Redesigning a minibinder for Nther_1836

The target is the UPF0178 protein Nther_1836, from Clostridia.

Target sequence: MKILVDADSCPVKDIVFQVAREYSVKVVVVKDLSHEIDSNYAEVITADQGRDSVDLIIVNNTDKGDIVITQDYGLASLALTKQAIVLHPNGWKFTEENIDGLLLNRHINQQIRQRNGRHTKTPKRKSKDDNNFKNLLKEIIVQMKSS

Starting binder: QELSLETLMEYSYEATIQGNFDEAREWWLRIMKRLGIEPDEELLKRAEKRFHRYYRLYLKVKEEQNQ

Predicted complex (target, then binder):
């Protein structure tokens, strides 16, 4: 079991490193060339091209039962196909039951933007989201290690 | 040269909302090939269930928008 992180879009990298170190869980961070990551704990993989190259590397390195941290619904869908546990940084799980509705809502919102230039506001992250994420990640790691 | 994973997924979902499940499957299979996955019967059944679920969700959203 390892944790995979898309460095380009993960606001909780420090929490991931803290928790993973506490439980001795391997972390793989994938980034593009435009980001700087300095970590003595995580394995860092650099993609040569933009976001699509990061997604491909993450999914190709994902095994069944791995934990993937992402807010990208497309990446989450692919990681679920690999039977990974997929967490949103706001402290909730992507599941096979909820992913299709999330993808559909994204599709509808993209159509609204194309037609009239309006779109839904992006919610601002709150400090309670960090705590929710930290608690969820710990719970999952504990469950996986006691199996 | 190659289509992005995001684009392949969008093509699969577009085919799904049109009710073209055979086309949706073909796009999904291209995604699996790109990921190096050979789908077994169980994975294919899971994918088919998701195509139908996505379509039903789309129809429900359209019905609610017409109310």
């Amino acid at each position: 079991m390892k944790i995979l992180v898309d460095a380009d879009s993960c606001p909780v990298k420090d929490i991931v490193f803290q928790v993973a170190r506490e439980y001795s869980v391997k972390v793989v961070v994938v980034k593009d060339l435009s980001h700087e990551i300095d970590s003595n704990y995580a394995e860092v993989i650099t993609a040569d091209q933009g976001r699509d190259s990061v997604d491909l590397i993450i999914v190709n390195n994902t095994d069944k039962g791995d934990i993937v941290i992402t807010q990208d619904y497309g990446l989450a869908s692919l990681a679920l196909t690999k039977q990974a546990i997929v967490l949103h940084p706001n402290g909730w799980k992507f599941t096979e039951e909820n992913i299709d509705g999330l993808l559909l809502n994204r599709h509808i919102n993209q159509q609204i933007r194309q037609r009239n230039g309006r779109h839904t506001k992006t919610p601002k992250r709150k400090s309670k989201d960090d705590n929710n994420f930290k608690n969820l990640l710990k719970e999952i790691i504990v469950q996986m290690k006691s199996s | 040269q190659e289509l992005s994973l995001e684009t392949l997924m969008e093509y699969s979902y577009e085919a799904t909302i049109q009710g073209n499940f055979d086309e949706a499957r073909e796009w999904w299979l291209r995604i699996m090939k790109r990921l190096g996955i050979e789908p077994d019967e169980e994975l294919l059944k899971r994918a088919e269930k998701r195509f139908h679920r996505y379509y039903r969700l789309y129809l429900k959203v359209k019905e609610e928008q017409n109310q």

All structures here, and the effects of each sequence change, are inferred from computer predictions rather than measured.

The first candidate, Ile17Arg, is predicted to bind worse than the starting design, so it is dropped. Ile17, in the binder's first helix, has no lasting contact with the target, and with arginine there the model cannot place the binder reliably. No lost contact explains this result.

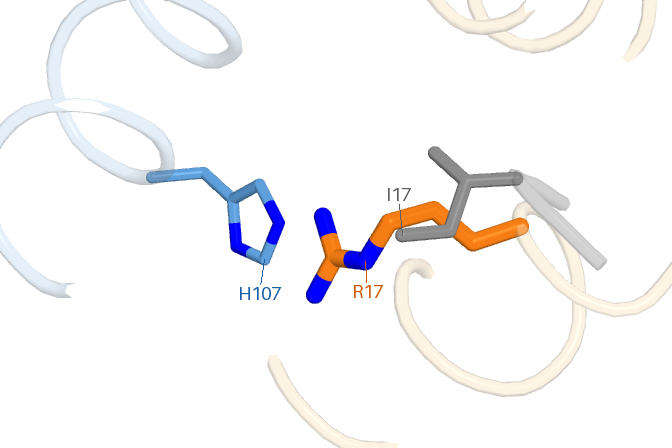
Ile17Arg near the target's His107, with the old side chain in gray, the new one in orange and target residues in blue. In every panel, a dashed line is a polar contact in that particular model; the discussion ignores those that don't recur across predictions.

If the starting binder is given Glu10Arg + Met32Ile + Arg46Ser, it is expected to bind less strongly. The binder's Glu10 makes no regular contact, but Met32 in the second helix rests on the target's Thr81, and Arg46 in the third forms a salt bridge with the target's Glu96. Serine cannot supply that charge. The complex becomes too uncertain to single out any one replacement.

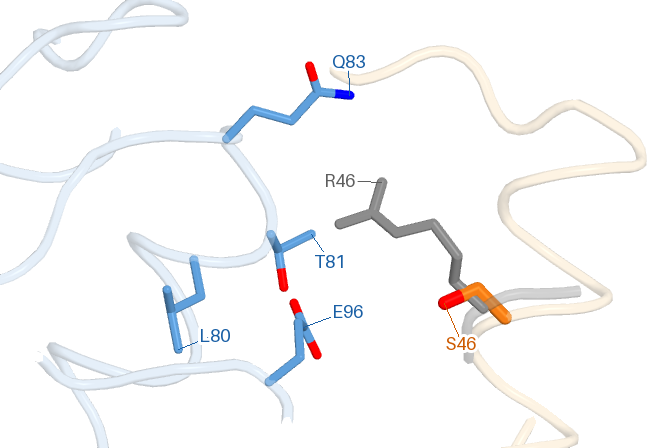
Arg46Ser with the target's Leu80, Thr81, Gln83 and Glu96.

For Tyr54Glu + Tyr58Trp, the predicted call is worse. In the binder's third helix, Tyr54 lies against the target's Asp100, Leu103 and Leu104, and Tyr58 also covers Leu104. No trustworthy arrangement emerges for this candidate. Glutamate would put a negative charge beside an aspartate and give up a ring suited to leucines, a plausible cost, though the bulkier tryptophan may contribute.

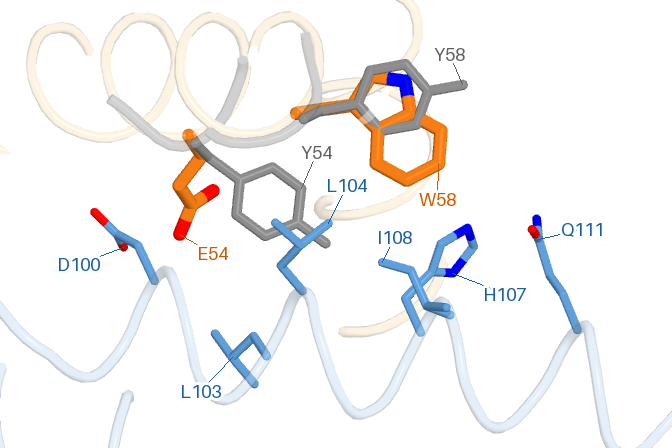
Tyr54Glu + Tyr58Trp with the target's Asp100, Leu103, Leu104 and neighbors.

Assessed next is Leu5Asn + Leu35Gln, which underperforms the running best in the prediction. The binder's Leu5, early in the first helix, nestles against the target's Leu56 and Leu78 while its backbone hydrogen-bonds to Asp52. Leu35, in the binder's second helix, meets the target's Val59. Polar amides probably suit these greasy surfaces poorly, but the model finds no clear placement to inspect.

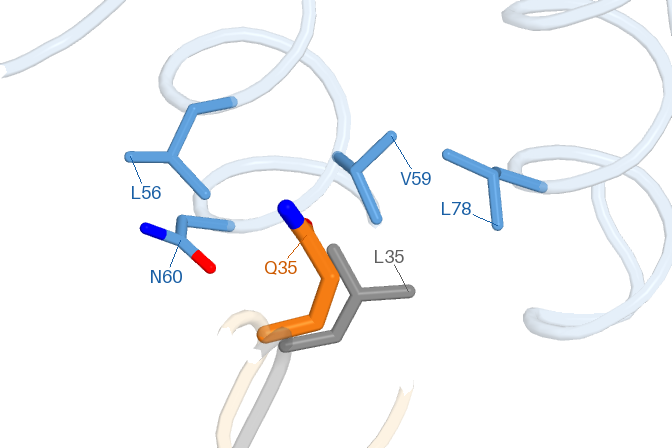
Leu35Gln with the target's Leu56, Val59, Asn60 and Leu78.

According to the structural model, Leu5Met + Leu35Met + Arg46Leu decreases binding, and the starting design remains the running best. The methionines keep both leucine sites hydrophobic, although they are more flexible, while leucine at binder position 46 cannot pair with the target's Glu96. The docking is again unresolved, so the cause stays open.

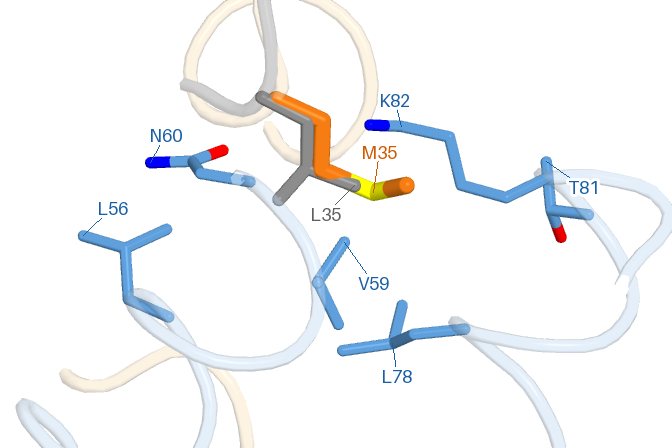
Leu35Met with the target's Leu56, Val59, Asn60, Leu78, Thr81 and Lys82.

When the binder is modified through Glu6Arg + Ile17Arg + Leu35Ala, its predicted affinity rises sharply, and all three replacements enter the running best. The binder's Arg17 now leans on the target's His107. Arg6, like the glutamate before it, only grazes the target's Asp52, and Ala35 trades leucine's hold on Val59 for light contact with the target's Leu56, Val59 and Asn60. Elsewhere, the binder's Arg46 gains a hydrogen bond to the backbone of the target's Leu80, and Met32 leaves the target's Thr81.

Perhaps the smaller alanine lets the helices settle differently, or Arg6 is more welcome near an acidic surface, but neither is tested alone. Ile17Arg was unfavorable by itself, so a replacement's prospects can depend on its company.

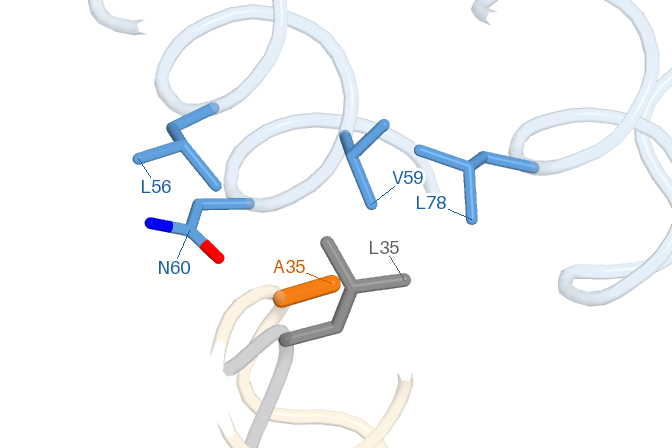
Leu35Ala with the target's Leu56, Val59, Asn60 and Leu78.

The Leu5Tyr variant is predicted to bind better and becomes the running best. Leucine touched the target's Asp52, Leu56 and Leu78. Tyrosine keeps these neighbors, extends to Asp55 and Gly74, and hydrogen-bonds to Asp55 and the backbone of Leu75, though its own backbone bond to Asp52 goes. The binder's Arg6 also gains salt bridges to the target's Asp55 and Asp72, while Met9 slips off the target's Leu78. This site appears to reward a large ring with a polar group, which can serve both its leucines and its aspartate.

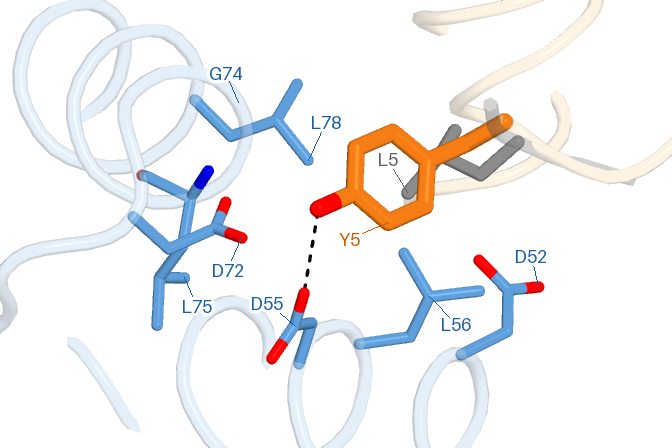
Leu5Tyr with the target's Asp52, Asp55, Leu56, Gly74, Leu75 and Leu78.

If this binder then receives Tyr5Trp + Val61Tyr, it is expected to bind more strongly, and both replacements are carried forward. The binder's Trp5 retains a hydrogen bond to the target's Asp55, lies against Leu75 instead of bonding to its backbone, and restores the backbone bond to Asp52. Tyr61, late in the binder's third helix, meets the target's Ile108 just as valine did.

The binder's Met9 returns to the target's Leu78, and Arg46 exchanges its salt bridge with the target's Glu96 for contacts with Thr81 and Gln83. Tryptophan's broader ring is an appealing explanation, but the gain belongs to the pair.

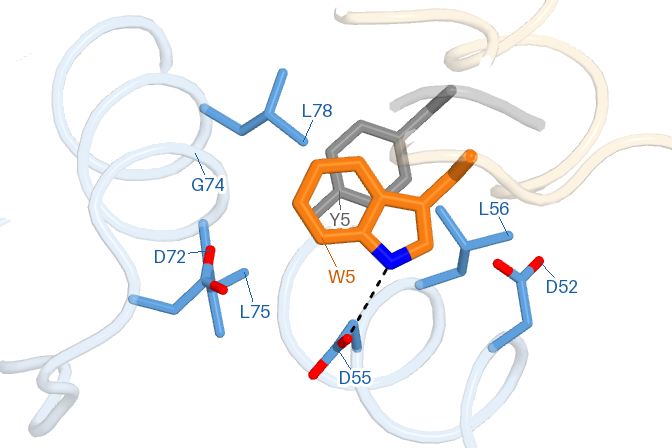
Tyr5Trp with the target's Asp52, Asp55, Leu56, Gly74, Leu75 and Leu78.

With Arg46Ala, the computed call is much worse. The binder's arginine lay along the target's Gln83 and hydrogen-bonded to it and to the backbone of Thr81. Alanine reaches neither, and the binder's Arg34 also loses its salt bridge to the target's Asp52. As a lone replacement, this is good evidence that position 46 benefits from a long hydrogen-bond donor.

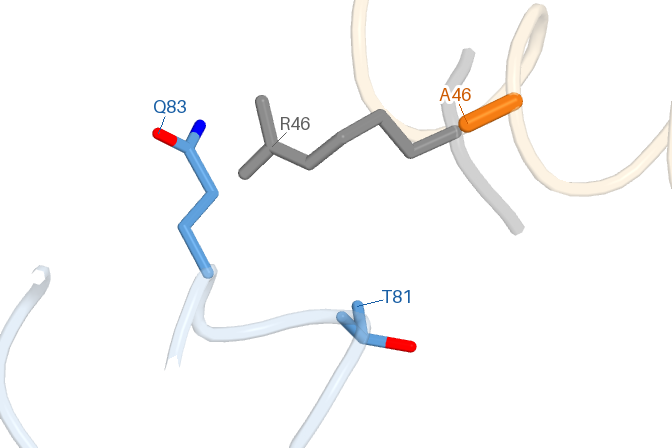
Arg46Ala with the target's Thr81 and Gln83.

Once Met32Gln + Phe51Met is assessed, the modelled binder falls far short of the running best. Its Met32 only brushed the target's Leu78, Phe51 in the third helix had no stable contact, and neither new side chain engages the target. Yet the binder shifts, and both Trp5 and Arg34 lose their bonds to the target's Asp52. The original hydrophobic residues may support the binder's own helical bundle, shaping the interface indirectly.

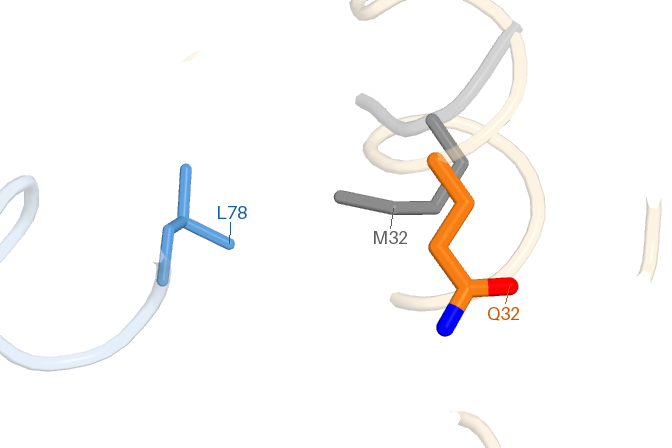
Met32Gln with the target's Leu78.

The structural model indicates that Trp5Leu + Ile37Val decreases binding. Leucine at binder position 5 keeps the target's Asp52 and Leu56 but gives up Asp55, Gly74, Leu75 and Leu78. In the loop after the binder's second helix, Ile37 spanned the target's Val59, Asn60 and Lys82, whereas valine reaches only Lys82. The binder's Arg34 and Arg50 also lose polar contacts. Both smaller side chains cover less surface, which probably accounts for the decline.

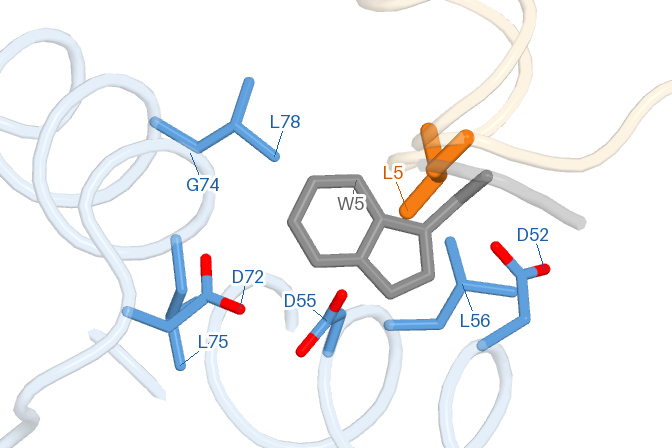
Trp5Leu with the target's Asp52, Asp55, Leu56, Gly74, Leu75 and Leu78.

Modified through Gly36Phe + Arg50Gly + Tyr61Glu, the binder sees its predicted affinity fall steeply, with no dependable docking. Its Arg50, in the third helix, had hydrogen-bonded to the target's Thr81 and formed salt bridges with Glu96 and Asp100. Glycine offers none of this and tends to destabilize helices. Meanwhile, phenylalanine may strain the binder loop where Gly36 skimmed the target's Asn60, and glutamate is a poor partner for the target's Ile108. Any of these could matter.

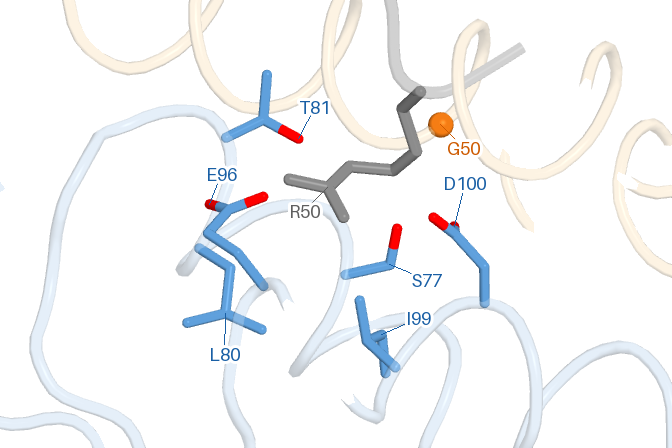
Arg50Gly, laid onto the earlier design's pose, with the target's Thr81, Glu96, Asp100 and neighbors.

The Trp5Arg + Ile31His variant is predicted to bind much worse and is set aside. The binder's Arg5 forms salt bridges with the target's Asp55 and Asp72 and still touches Leu78, but abandons Leu56, Gly74 and Leu75. In the binder's second helix, Ile31 lightly met the target's Leu56 and Leu78, and histidine skims only Leu78. The binder's Arg6 also ends up near the target's like-charged Arg51. New salt bridges seem unable to make up for lost hydrophobic cover, although histidine may also disturb the bundle.

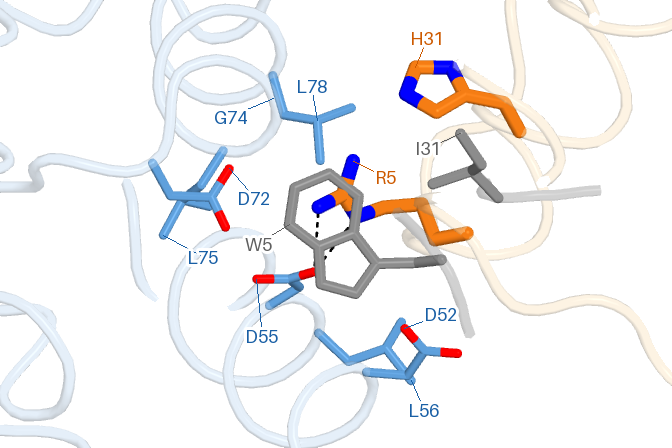
Trp5Arg + Ile31His with the target's Asp55, Leu56, Asp72, Gly74, Leu75 and Leu78.

If the binder takes on Arg50Tyr + Arg53Tyr, it is expected to bind far less strongly. Both arginines form salt bridges with the target's Asp100, with Arg50 also pairing with Glu96 and Arg53 hydrogen-bonding to the backbone of Glu97. The model cannot settle on a placement for this candidate. Tyrosines can donate hydrogen bonds, but this acidic patch likely needs positive charge.

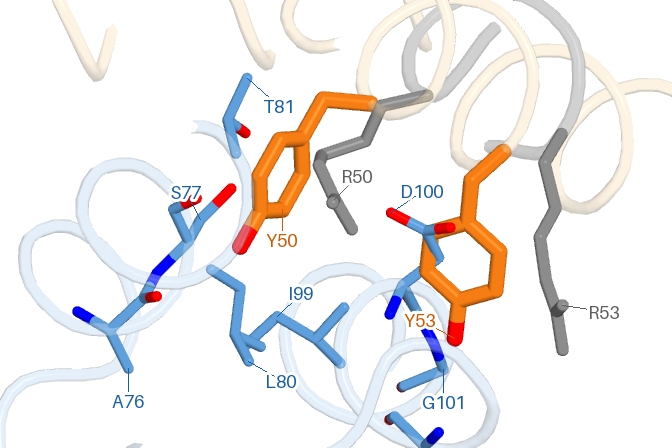
Arg50Tyr + Arg53Tyr, laid onto the earlier design's pose, with the target's Ser77, Thr81, Asp100 and neighbors.

On Arg17Phe + Leu57Thr, the model's call is worse. The binder's Phe17 keeps arginine's contact with the target's His107 and adds Leu104, while Thr57 in the third helix touches the target's Asp100 as leucine did. Farther off, the binder's Met9, Arg34 and Ile37 lose the target's Gly74, Asp52 and Lys82, respectively, although Glu14 and Tyr61 gain contacts. The local contacts do not explain the decline, but threonine's weaker preference for helices might contribute.

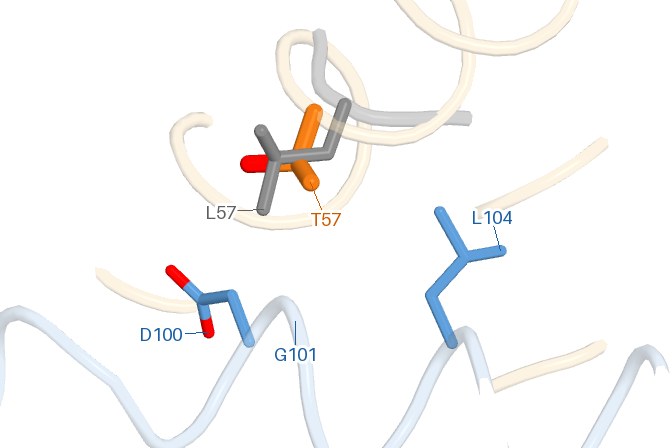
Leu57Thr with the target's Asp100, Gly101 and Leu104.

Assessed together, Leu43Ala + Tyr54Arg leave the binder well below the running best in predicted binding. Leu43, in its third helix, rested against the target's Thr81 and Lys82, which alanine cannot reach. The binder's Arg54 gains a hydrogen bond to the target's Ser77 and a salt bridge to Asp100, but surrenders tyrosine's contact with Leu103 and Leu104. The binder's Tyr58 comes off that Leu104 too. Again, added polar bonds appear not to repay lost hydrophobic contact.

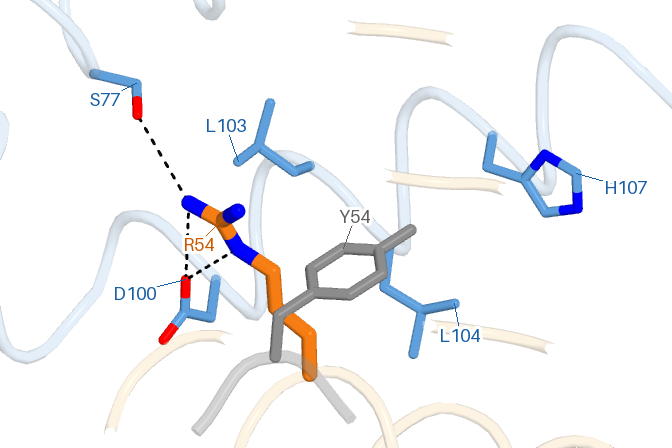
Tyr54Arg with the target's Ser77, Asp100, Leu103, Leu104 and His107.

By the structural model's account, Arg46Glu greatly decreases binding. The binder loses its hydrogen bonds from this position to the target's Thr81 and Gln83, and places a negative charge near Glu96. Its Trp5 and Arg34 also lose their bonds to the target's Asp52. Repulsion may play a part, but neutral alanine fared very poorly too, so losing arginine's contacts could be enough.

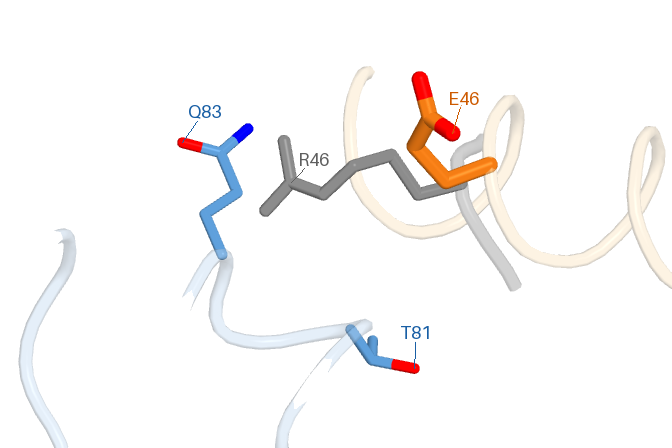
Arg46Glu with the target's Thr81 and Gln83.

Through Arg6Ala + Arg46Gln the binder is modified at both arginines, and its predicted affinity falls. Ala6 forfeits the salt bridges to the target's Asp55 and Asp72. Gln46 makes only glancing contact with the target's Leu80, Thr81 and Glu96, without arginine's hydrogen bonds. The drop is milder than with alanine or glutamate alone at position 46, suggesting that a neutral polar side chain is a partial substitute.

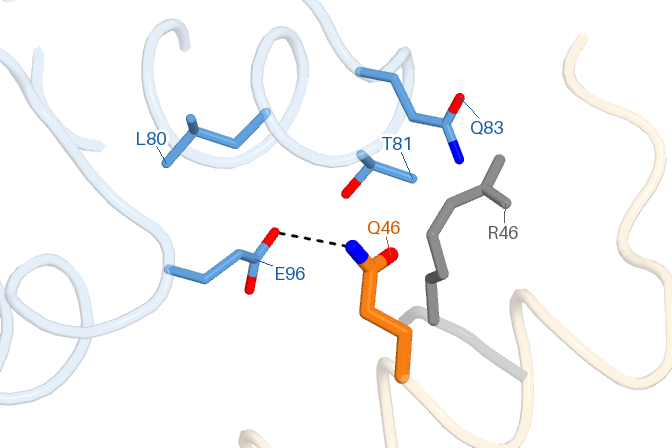
Arg46Gln with the target's Leu80, Thr81, Gln83 and Glu96.

The Trp5Leu + Leu57Glu variant is predicted to bind much worse and is dropped. Of tryptophan's target partners, the binder's Leu5 retains only Leu56. Glu57 gives up leucine's contact with the target's Asp100, perhaps repelled by its charge, and just grazes Leu104. The binder's Arg50 also loses its bonds to the target's Thr81 and Glu96, though Arg46 pairs with Glu96 again. The decline exceeds that of Trp5Leu + Ile37Val, hinting that an acid is unwelcome at position 57.

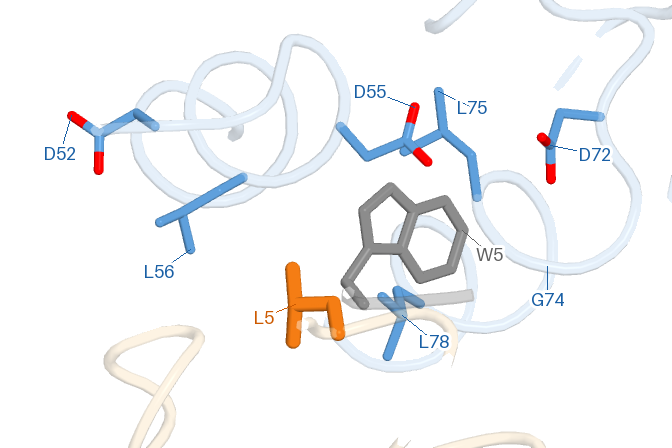
Trp5Leu with the target's Asp52, Asp55, Leu56, Gly74, Leu75 and Leu78.

The best design overall is the candidate that introduced Tyr5Trp + Val61Tyr. Relative to the start it carries Leu5Trp + Glu6Arg + Ile17Arg + Leu35Ala + Val61Tyr, and it is predicted to bind far better, with a confidently modelled interface.

Final binder: QELSWRTLMEYSYEATRQGNFDEAREWWLRIMKRAGIEPDEELLKRAEKRFHRYYRLYLKYKEEQNQ

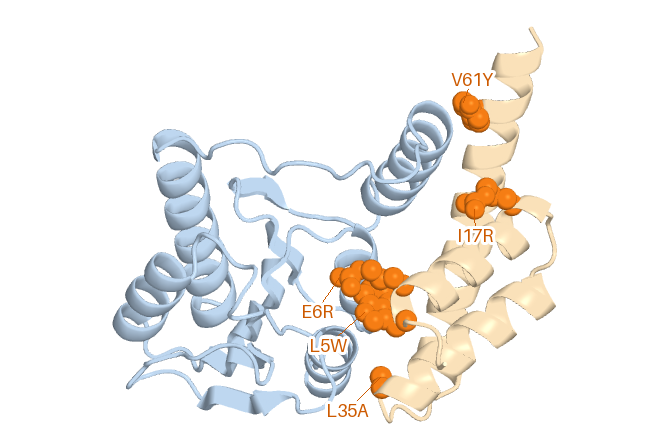
The whole final complex, with the target in pale blue, the binder in pale orange and side chains that differ from the start as orange spheres.

For this target, the predictions favor a large aromatic with a hydrogen-bond donor at binder position 5, covering the target's Leu56, Gly74, Leu75 and Leu78 while bonding to Asp55. They favor arginines around it, with the binder's Arg6 facing the target's Asp55 and Asp72 and Arg34 facing Asp52. Along the third helix, they favor a long donor at position 46, where arginine bonds to the target's Thr81 and Gln83, and positive charge at 50 and 53 for the patch around the target's Glu96 and Asp100.

The favored design also keeps hydrophobic cover, with its Ile37 and Leu43 near the target's Lys82 and its Tyr54, Tyr58 and Tyr61 along the target's Leu103, Leu104 and Ile108. It has a small residue at 35 and arginine at 17, though these gained only as part of a combination. The predictions discourage acids at binder positions 46, 54 and 57, shrinking the hydrophobic contacts at 5, 37 and 43, trading aromatic rings for salt bridges, and disturbing residues such as Met32 and Phe51 that may support the fold. Much of this rests on combined replacements, and the most direct evidence concerns positions 5 and 46.